A binder for this site on the Mut7-C RNAse domain-containing protein of a Candidatus Jordarchaeia archaeon faces a mixed surface. It has to cover aromatic and aliphatic side chains while accommodating nearby lysines, carboxylates and backbone groups, all costly to bury without a partner.

Target sequence: MSVYKEESYGGERRFACDAMLGRLARWLRLLGYYTFYSPKIGDNELLEVCIREDLNLLTRDVDFFKRATSCGLKVKLIQKNSFEEQFFEVAGFFGLNLSISPENSRCPECNGLIQSVDREEIKYKVSANTLDSYDAFWICTNCGQVYWRGRMWRSMTRIVERTKEKLKSRV

Starting minibinder, 78 residues: QPPPPSFELFLEYFRRYLERIGASEGFIEELLEALLRRHRSPRPRRRWRRFMLRQFAEDGVISEEELEWALELEEAEQ

Predicted starting complex, target first:
């Protein structure tokens, strides 16, 4: 029995996060999910985006949750305090595919698509130390940010694996 | 014409959730009344209601049995 149900919400798993959930937004993007996040956006504009694009809204703000429900939005209130608990709750609720690969990721900074890139094309964009330490690189096709599988990647992988295990024990 | 029983049950469960998260009585009354007036909308809001019901169950406001009953009752009314 799988805790992940592809059809449980009847649609795409595209998200919006309020300003308090920036780390969650980055992780959803890295898992390959379109995730609107703008830390400077006002509440009214965020609601308009969610309505227009039919996004799943994630928020920690009870008053904002209430406003979103009054607009008929799919809004989930995130009440856990630790990031790992928040991620676990969202992963289970939406049946996220917890497969991490840069080839399937979105840019954590701008939500754009990323692709592999040759060392020669980015050798002047990263430190010599980074070029010497890693063999594979990716670049965001929208903002140009370069990525590699460093310490942050390994840390993320550990949390994702723990989340997988906790979701299996819940079934 | 009165709303279907599954919709009335949904409103009852939504009230529990709103109370749990600290919404005022006035807000709850206004929201539920607005939803009740729109239950005859040409477009069913079934996916939205199921999304909300699953959240109520995940947060412990309704039991798994209550969730299953609400979903079964809605299906029986199709």

Every structure and binding outcome here is computed from a modeled interface, and none is measured. Replacements are made in the binder, and each variant is compared with the parent sequence, the best design so far.

The first variant combines F to A at position 14 with A to E at position 23. F14, in helix 1, rests against target T69, while loop residue A23 grazes target K66. The pair is predicted to be highly deleterious. No reliable pose emerges, so lost packing cannot be separated from added charge.

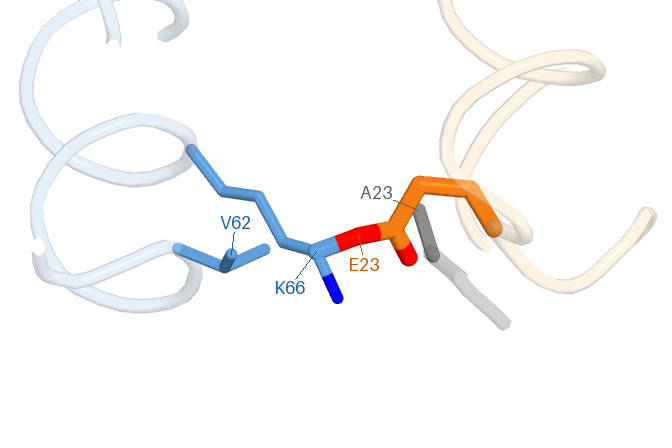
A to E at position 23, with the old side chain gray, the new one orange, and target V62 and K66 blue. Dashes in these pictures mark polar contacts in a single prediction; a bond that most other predictions lack is treated as absent in the text.

F to Y at position 27 accompanies Q to L at position 55. F27, in helix 2, lies against target K66; Q55, in helix 3, hydrogen-bonds to the target backbone at V75 and L77. This variant is expected to be a much weaker binder. Its placement is uncertain, but leucine's inability to form those bonds may contribute.

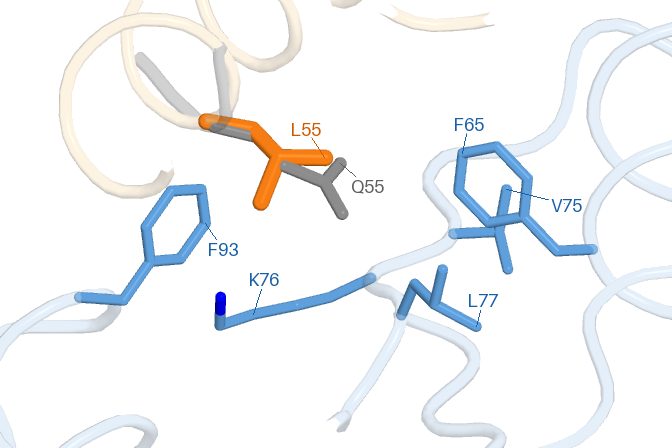
Q to L at position 55, overlaid on the parent pose near target V75, K76 and L77.

In helix 3, F to L at position 51 joins E to K at position 58. F51 nestles among target Y9, K74, V75, F93 and F94, and E58 forms a salt bridge with target K76. The combination is predicted to be very harmful. Without a dependable pose, reduced packing and repulsion between lysines remain conjectures.

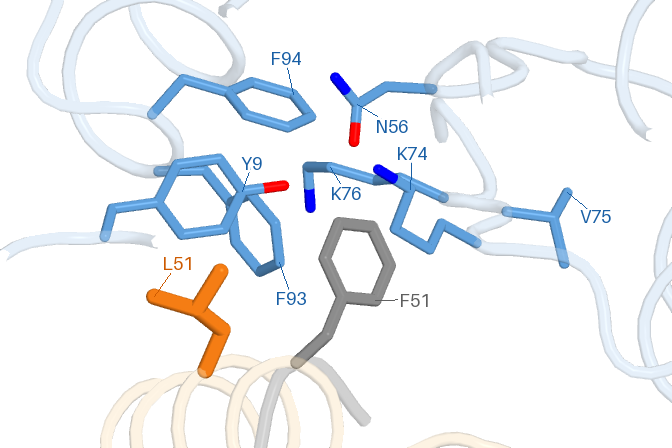
F to L at position 51 amid target Y9, V75, F93 and F94.

Y to H at position 17 comes with A to K at position 23. Y17, in helix 1, contacts target F65, and A23 brushes target K66. Much weaker binding is expected. The complex cannot be modeled reliably, though histidine would offer F65 less nonpolar surface.

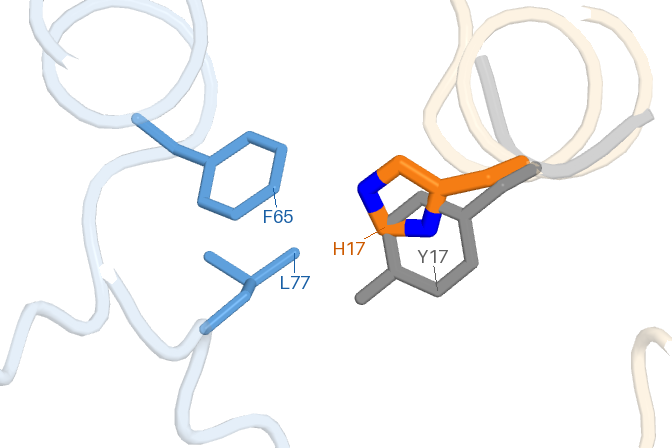
Y to H at position 17, overlaid on the parent pose near target F65 and L77.

L to Q at position 31 and F to W at position 51 alter a helix 2 contact with target S70 and the ring beside target F93 and F94. Together they are predicted to be strongly deleterious. No trustworthy pose shows whether polarity or bulk is responsible.

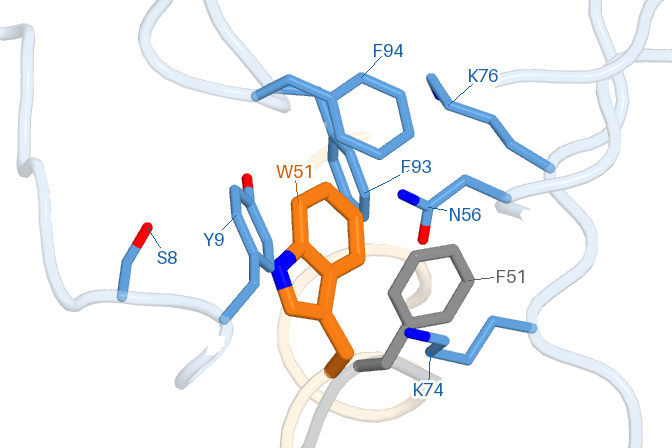
F to W at position 51, overlaid on the parent pose near target F93 and F94.

Next come I to F at position 21 and R to L at position 47. I21, in helix 1, meets target V62, F65 and L77; R47, in helix 3, hydrogen-bonds to the backbone of target G10. The variant is expected to be a far weaker binder. Its orientation is unresolved, so crowding by the ring is only a possibility.

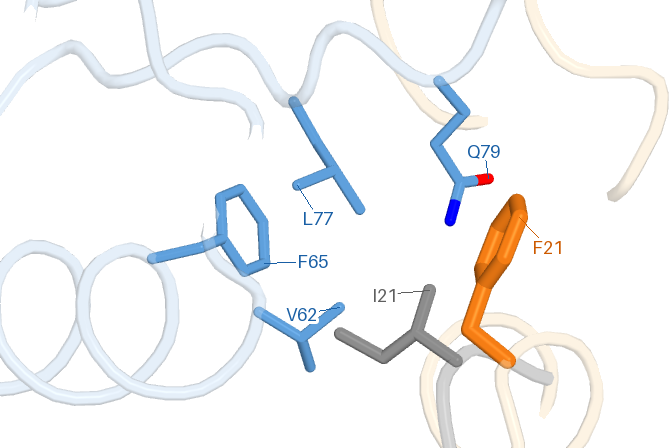
I to F at position 21 near target V62, F65 and L77.

R to E at position 47 changes only the residue bonded to target G10. It is predicted to be beneficial and enters the parent sequence. E47 forms a salt bridge with target K74, suggesting that an acid suits this neighborhood better than another positive charge.

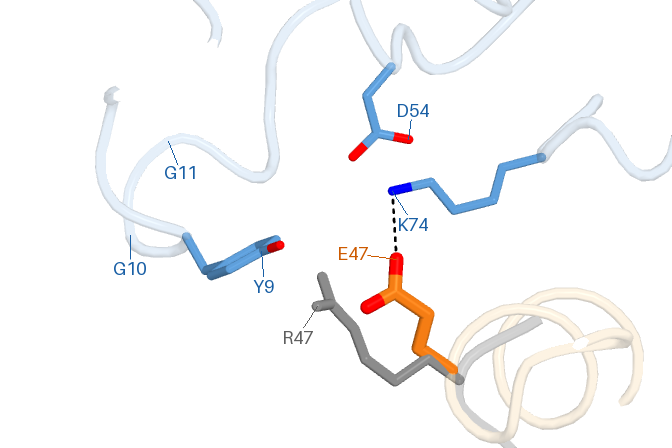
R to E at position 47 near target G10 and K74.

Q to I at position 55 and E to T at position 58 replace the partners of the target's strand backbone and K76. They are predicted to be very harmful. I55 still touches target K76 and F93, and T58 meets target Y4 and F93, but the pose shifts. Both the backbone bonds and the salt bridge vanish, and either loss could matter.

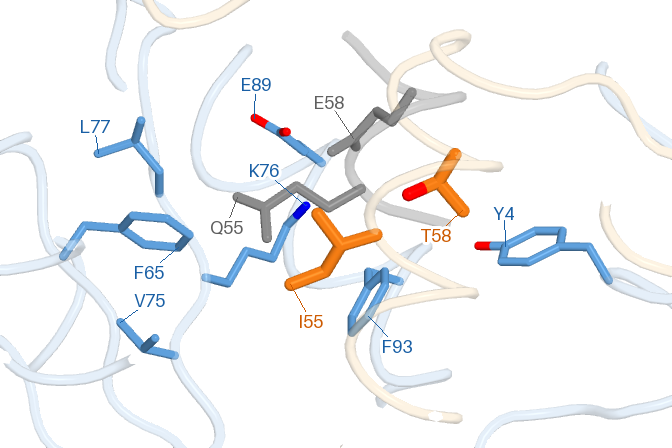
Q to I at position 55 and E to T at position 58 near target V75, K76, L77 and F93.

F to E at position 27 is paired with E to H at position 58. F27 leans on target K66, while E58 bridges to target K76 but sits near the like-charged target E89. The variant is expected to be a stronger binder, and both replacements are kept. E27 pairs with K66, despite nearby target D63. H58 lies against target E89 and F93, and binder D59 takes over the K76 bridge. Better charge matching at either site may explain the gain.

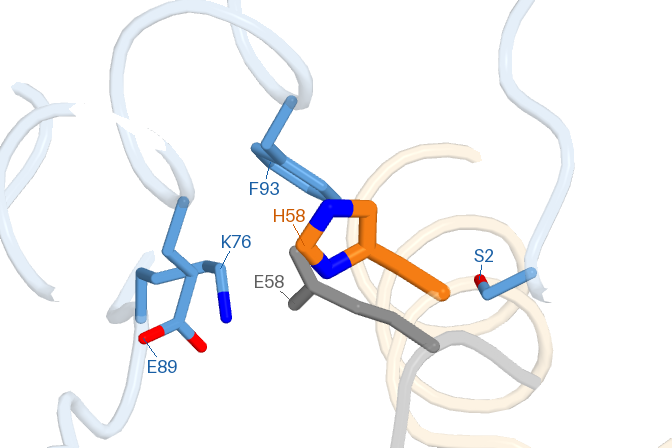
E to H at position 58 near target K76, E89 and F93.

E to S at position 27 replaces the acid paired with target K66. It is predicted to be neutral, and the parent sequence stands. S27 hydrogen-bonds to K66, while binder L18, L31 and R50 gain contacts with target K66, S70 and E7, respectively, perhaps offsetting the lost salt bridge.

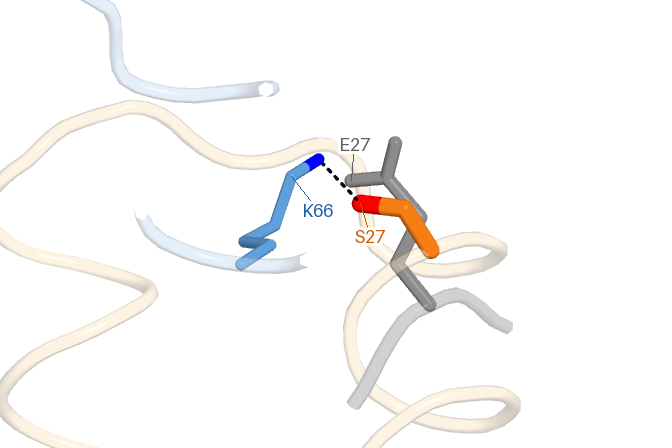
E to S at position 27 beside target K66.

E to Y at position 27 alters the same salt bridge, alongside E to R at position 68, a helix 4 site without lasting target contact. The pair is predicted to be deleterious. Y27 lies along target K66 and bonds to its backbone, while R68 finds no steady partner. Tyrosine may suit this lysine less than glutamate or serine does, although its effect is not isolated.

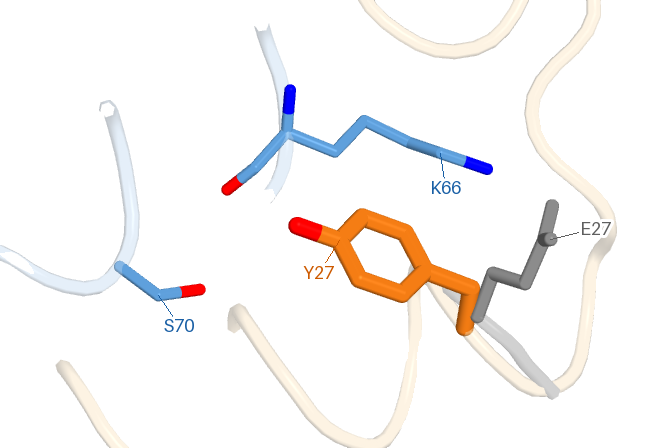
E to Y at position 27 near target K66 and S70.

F to Y at position 51 and D to Q at position 59 modify the ring beside target F93 and F94 and the acid bridging to target K76. A much weaker binder is expected. Y51 keeps the same neighbors, whereas Q59 trades the bridge for a hydrogen bond to target E89. Burying a hydroxyl, leaving K76 unpaired, or both could be costly.

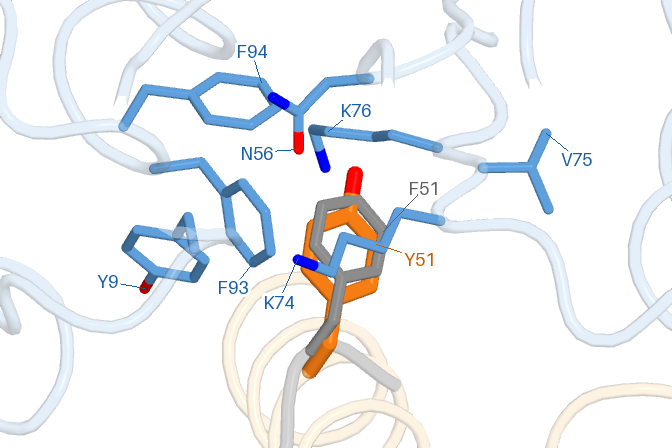
F to Y at position 51 amid target K74, V75, F93 and F94.

F to S at position 14 accompanies R to L at position 38. F14 contacts target T69, and R38, in helix 2, skims target S70, C71 and G72. The pair is predicted to be helpful and is carried forward. S14 makes no lasting contact, but L38 settles against C71 and G72, binder L31 and A34 meet S70, and binder W48 gains a bond to the G72 backbone. A closer fit along this stretch is the likely reason.

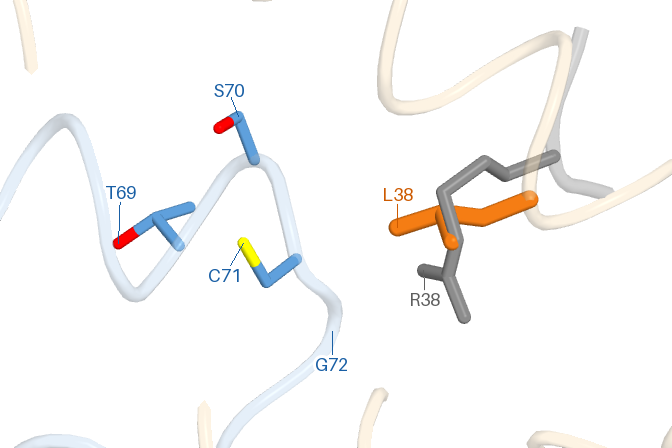
R to L at position 38 near target S70, C71 and G72.

A to Y at position 57 enlarges a helix 3 residue with no steady target partner. It is predicted to be harmless but brings no gain and is not retained. Y57 only grazes target Y4, probably adding little, and binder L31 loses contact with target S70.

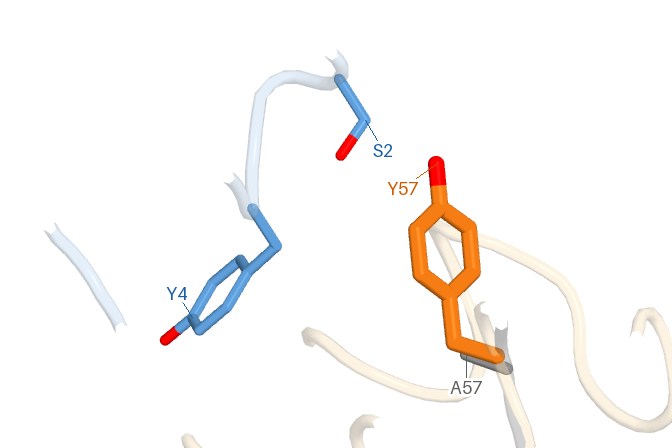
A to Y at position 57 near target S2 and Y4.

A to E at position 34 joins W to T at position 48. A34 touches target S70; W48, in helix 3, covers the target loop from G72 to K74 and bonds to its backbone. The variant is expected to be a weaker binder. E34 still meets S70, but T48 retains only the G72 bond, suggesting that lost loop coverage contributes.

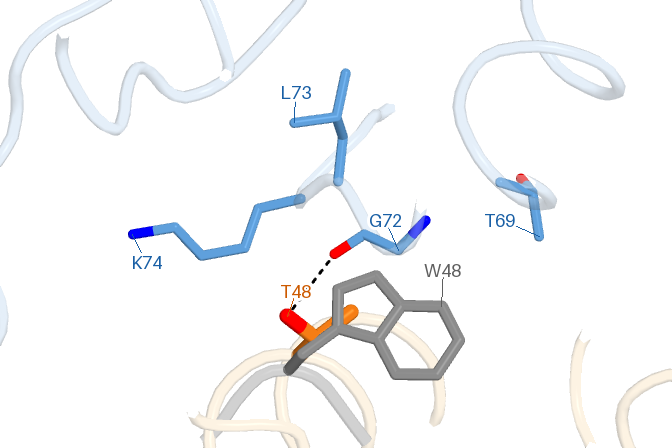
W to T at position 48 near target G72, L73 and K74.

L to E at position 38 comes with F to V at position 51. L38 covers target C71 and G72, and F51 contacts target K74, V75, F93 and F94. The pair is predicted to be highly deleterious. E38 keeps only C71 and V51 only K74, while binder W48, R54 and D59 lose hydrogen bonds. Reduced nonpolar packing probably loosens the surrounding interface.

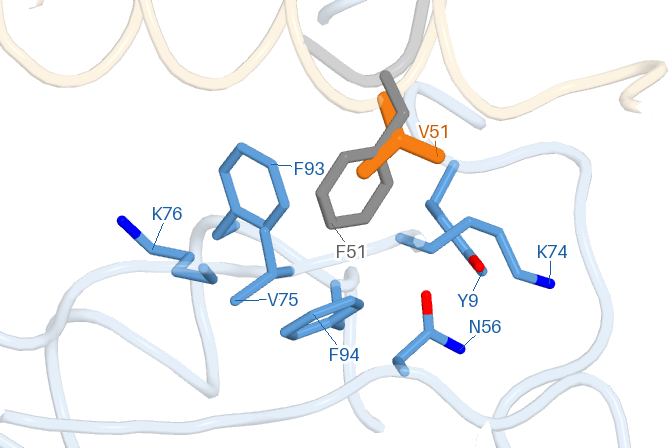
F to V at position 51 near target K74, V75, F93 and F94.

The best design carries S14, E27, L38, E47 and H58. It is expected to be a much stronger binder than the start, and its interface is modeled with confidence.

Final sequence: QPPPPSFELFLEYSRRYLERIGASEGEIEELLEALLRLHRSPRPRREWRRFMLRQFAHDGVISEEELEWALELEEAEQ

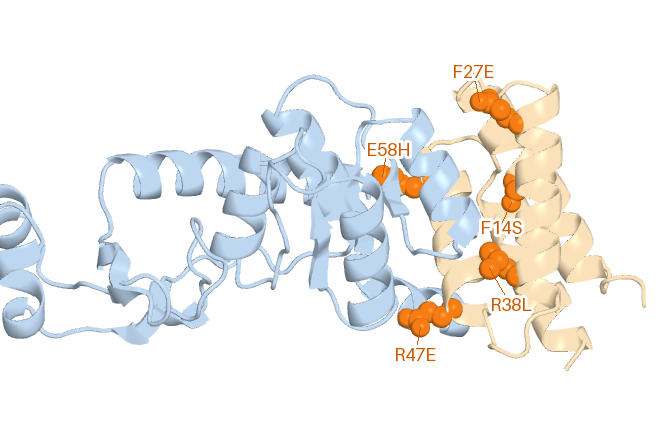
The final complex, with the target pale blue, the binder pale orange, and side chains that differ from the start as orange spheres.

The predictions favor an interface centered on binder helix 3: tryptophan at 48 over the target's G72 to K74 loop, phenylalanine at 51 against target F93 and F94, and glutamine at 55 bonding to the strand backbone. Binder D59 pairs with target K76, while H58 avoids a second acid beside target E89. Glutamate is preferred to arginine at 47, although its salt bridge is not evident in the final complex.

Around this core, binder Y17 and I21 cover target F65, and nonpolar L31, A34 and L38 follow the target from S70 to G72. Glutamate or serine at 27 suits target K66. The predictions disfavor variants that resize or hydroxylate binder F51, shrink W48 or make Q55 aliphatic, with the caution that all of these changes come paired with another replacement.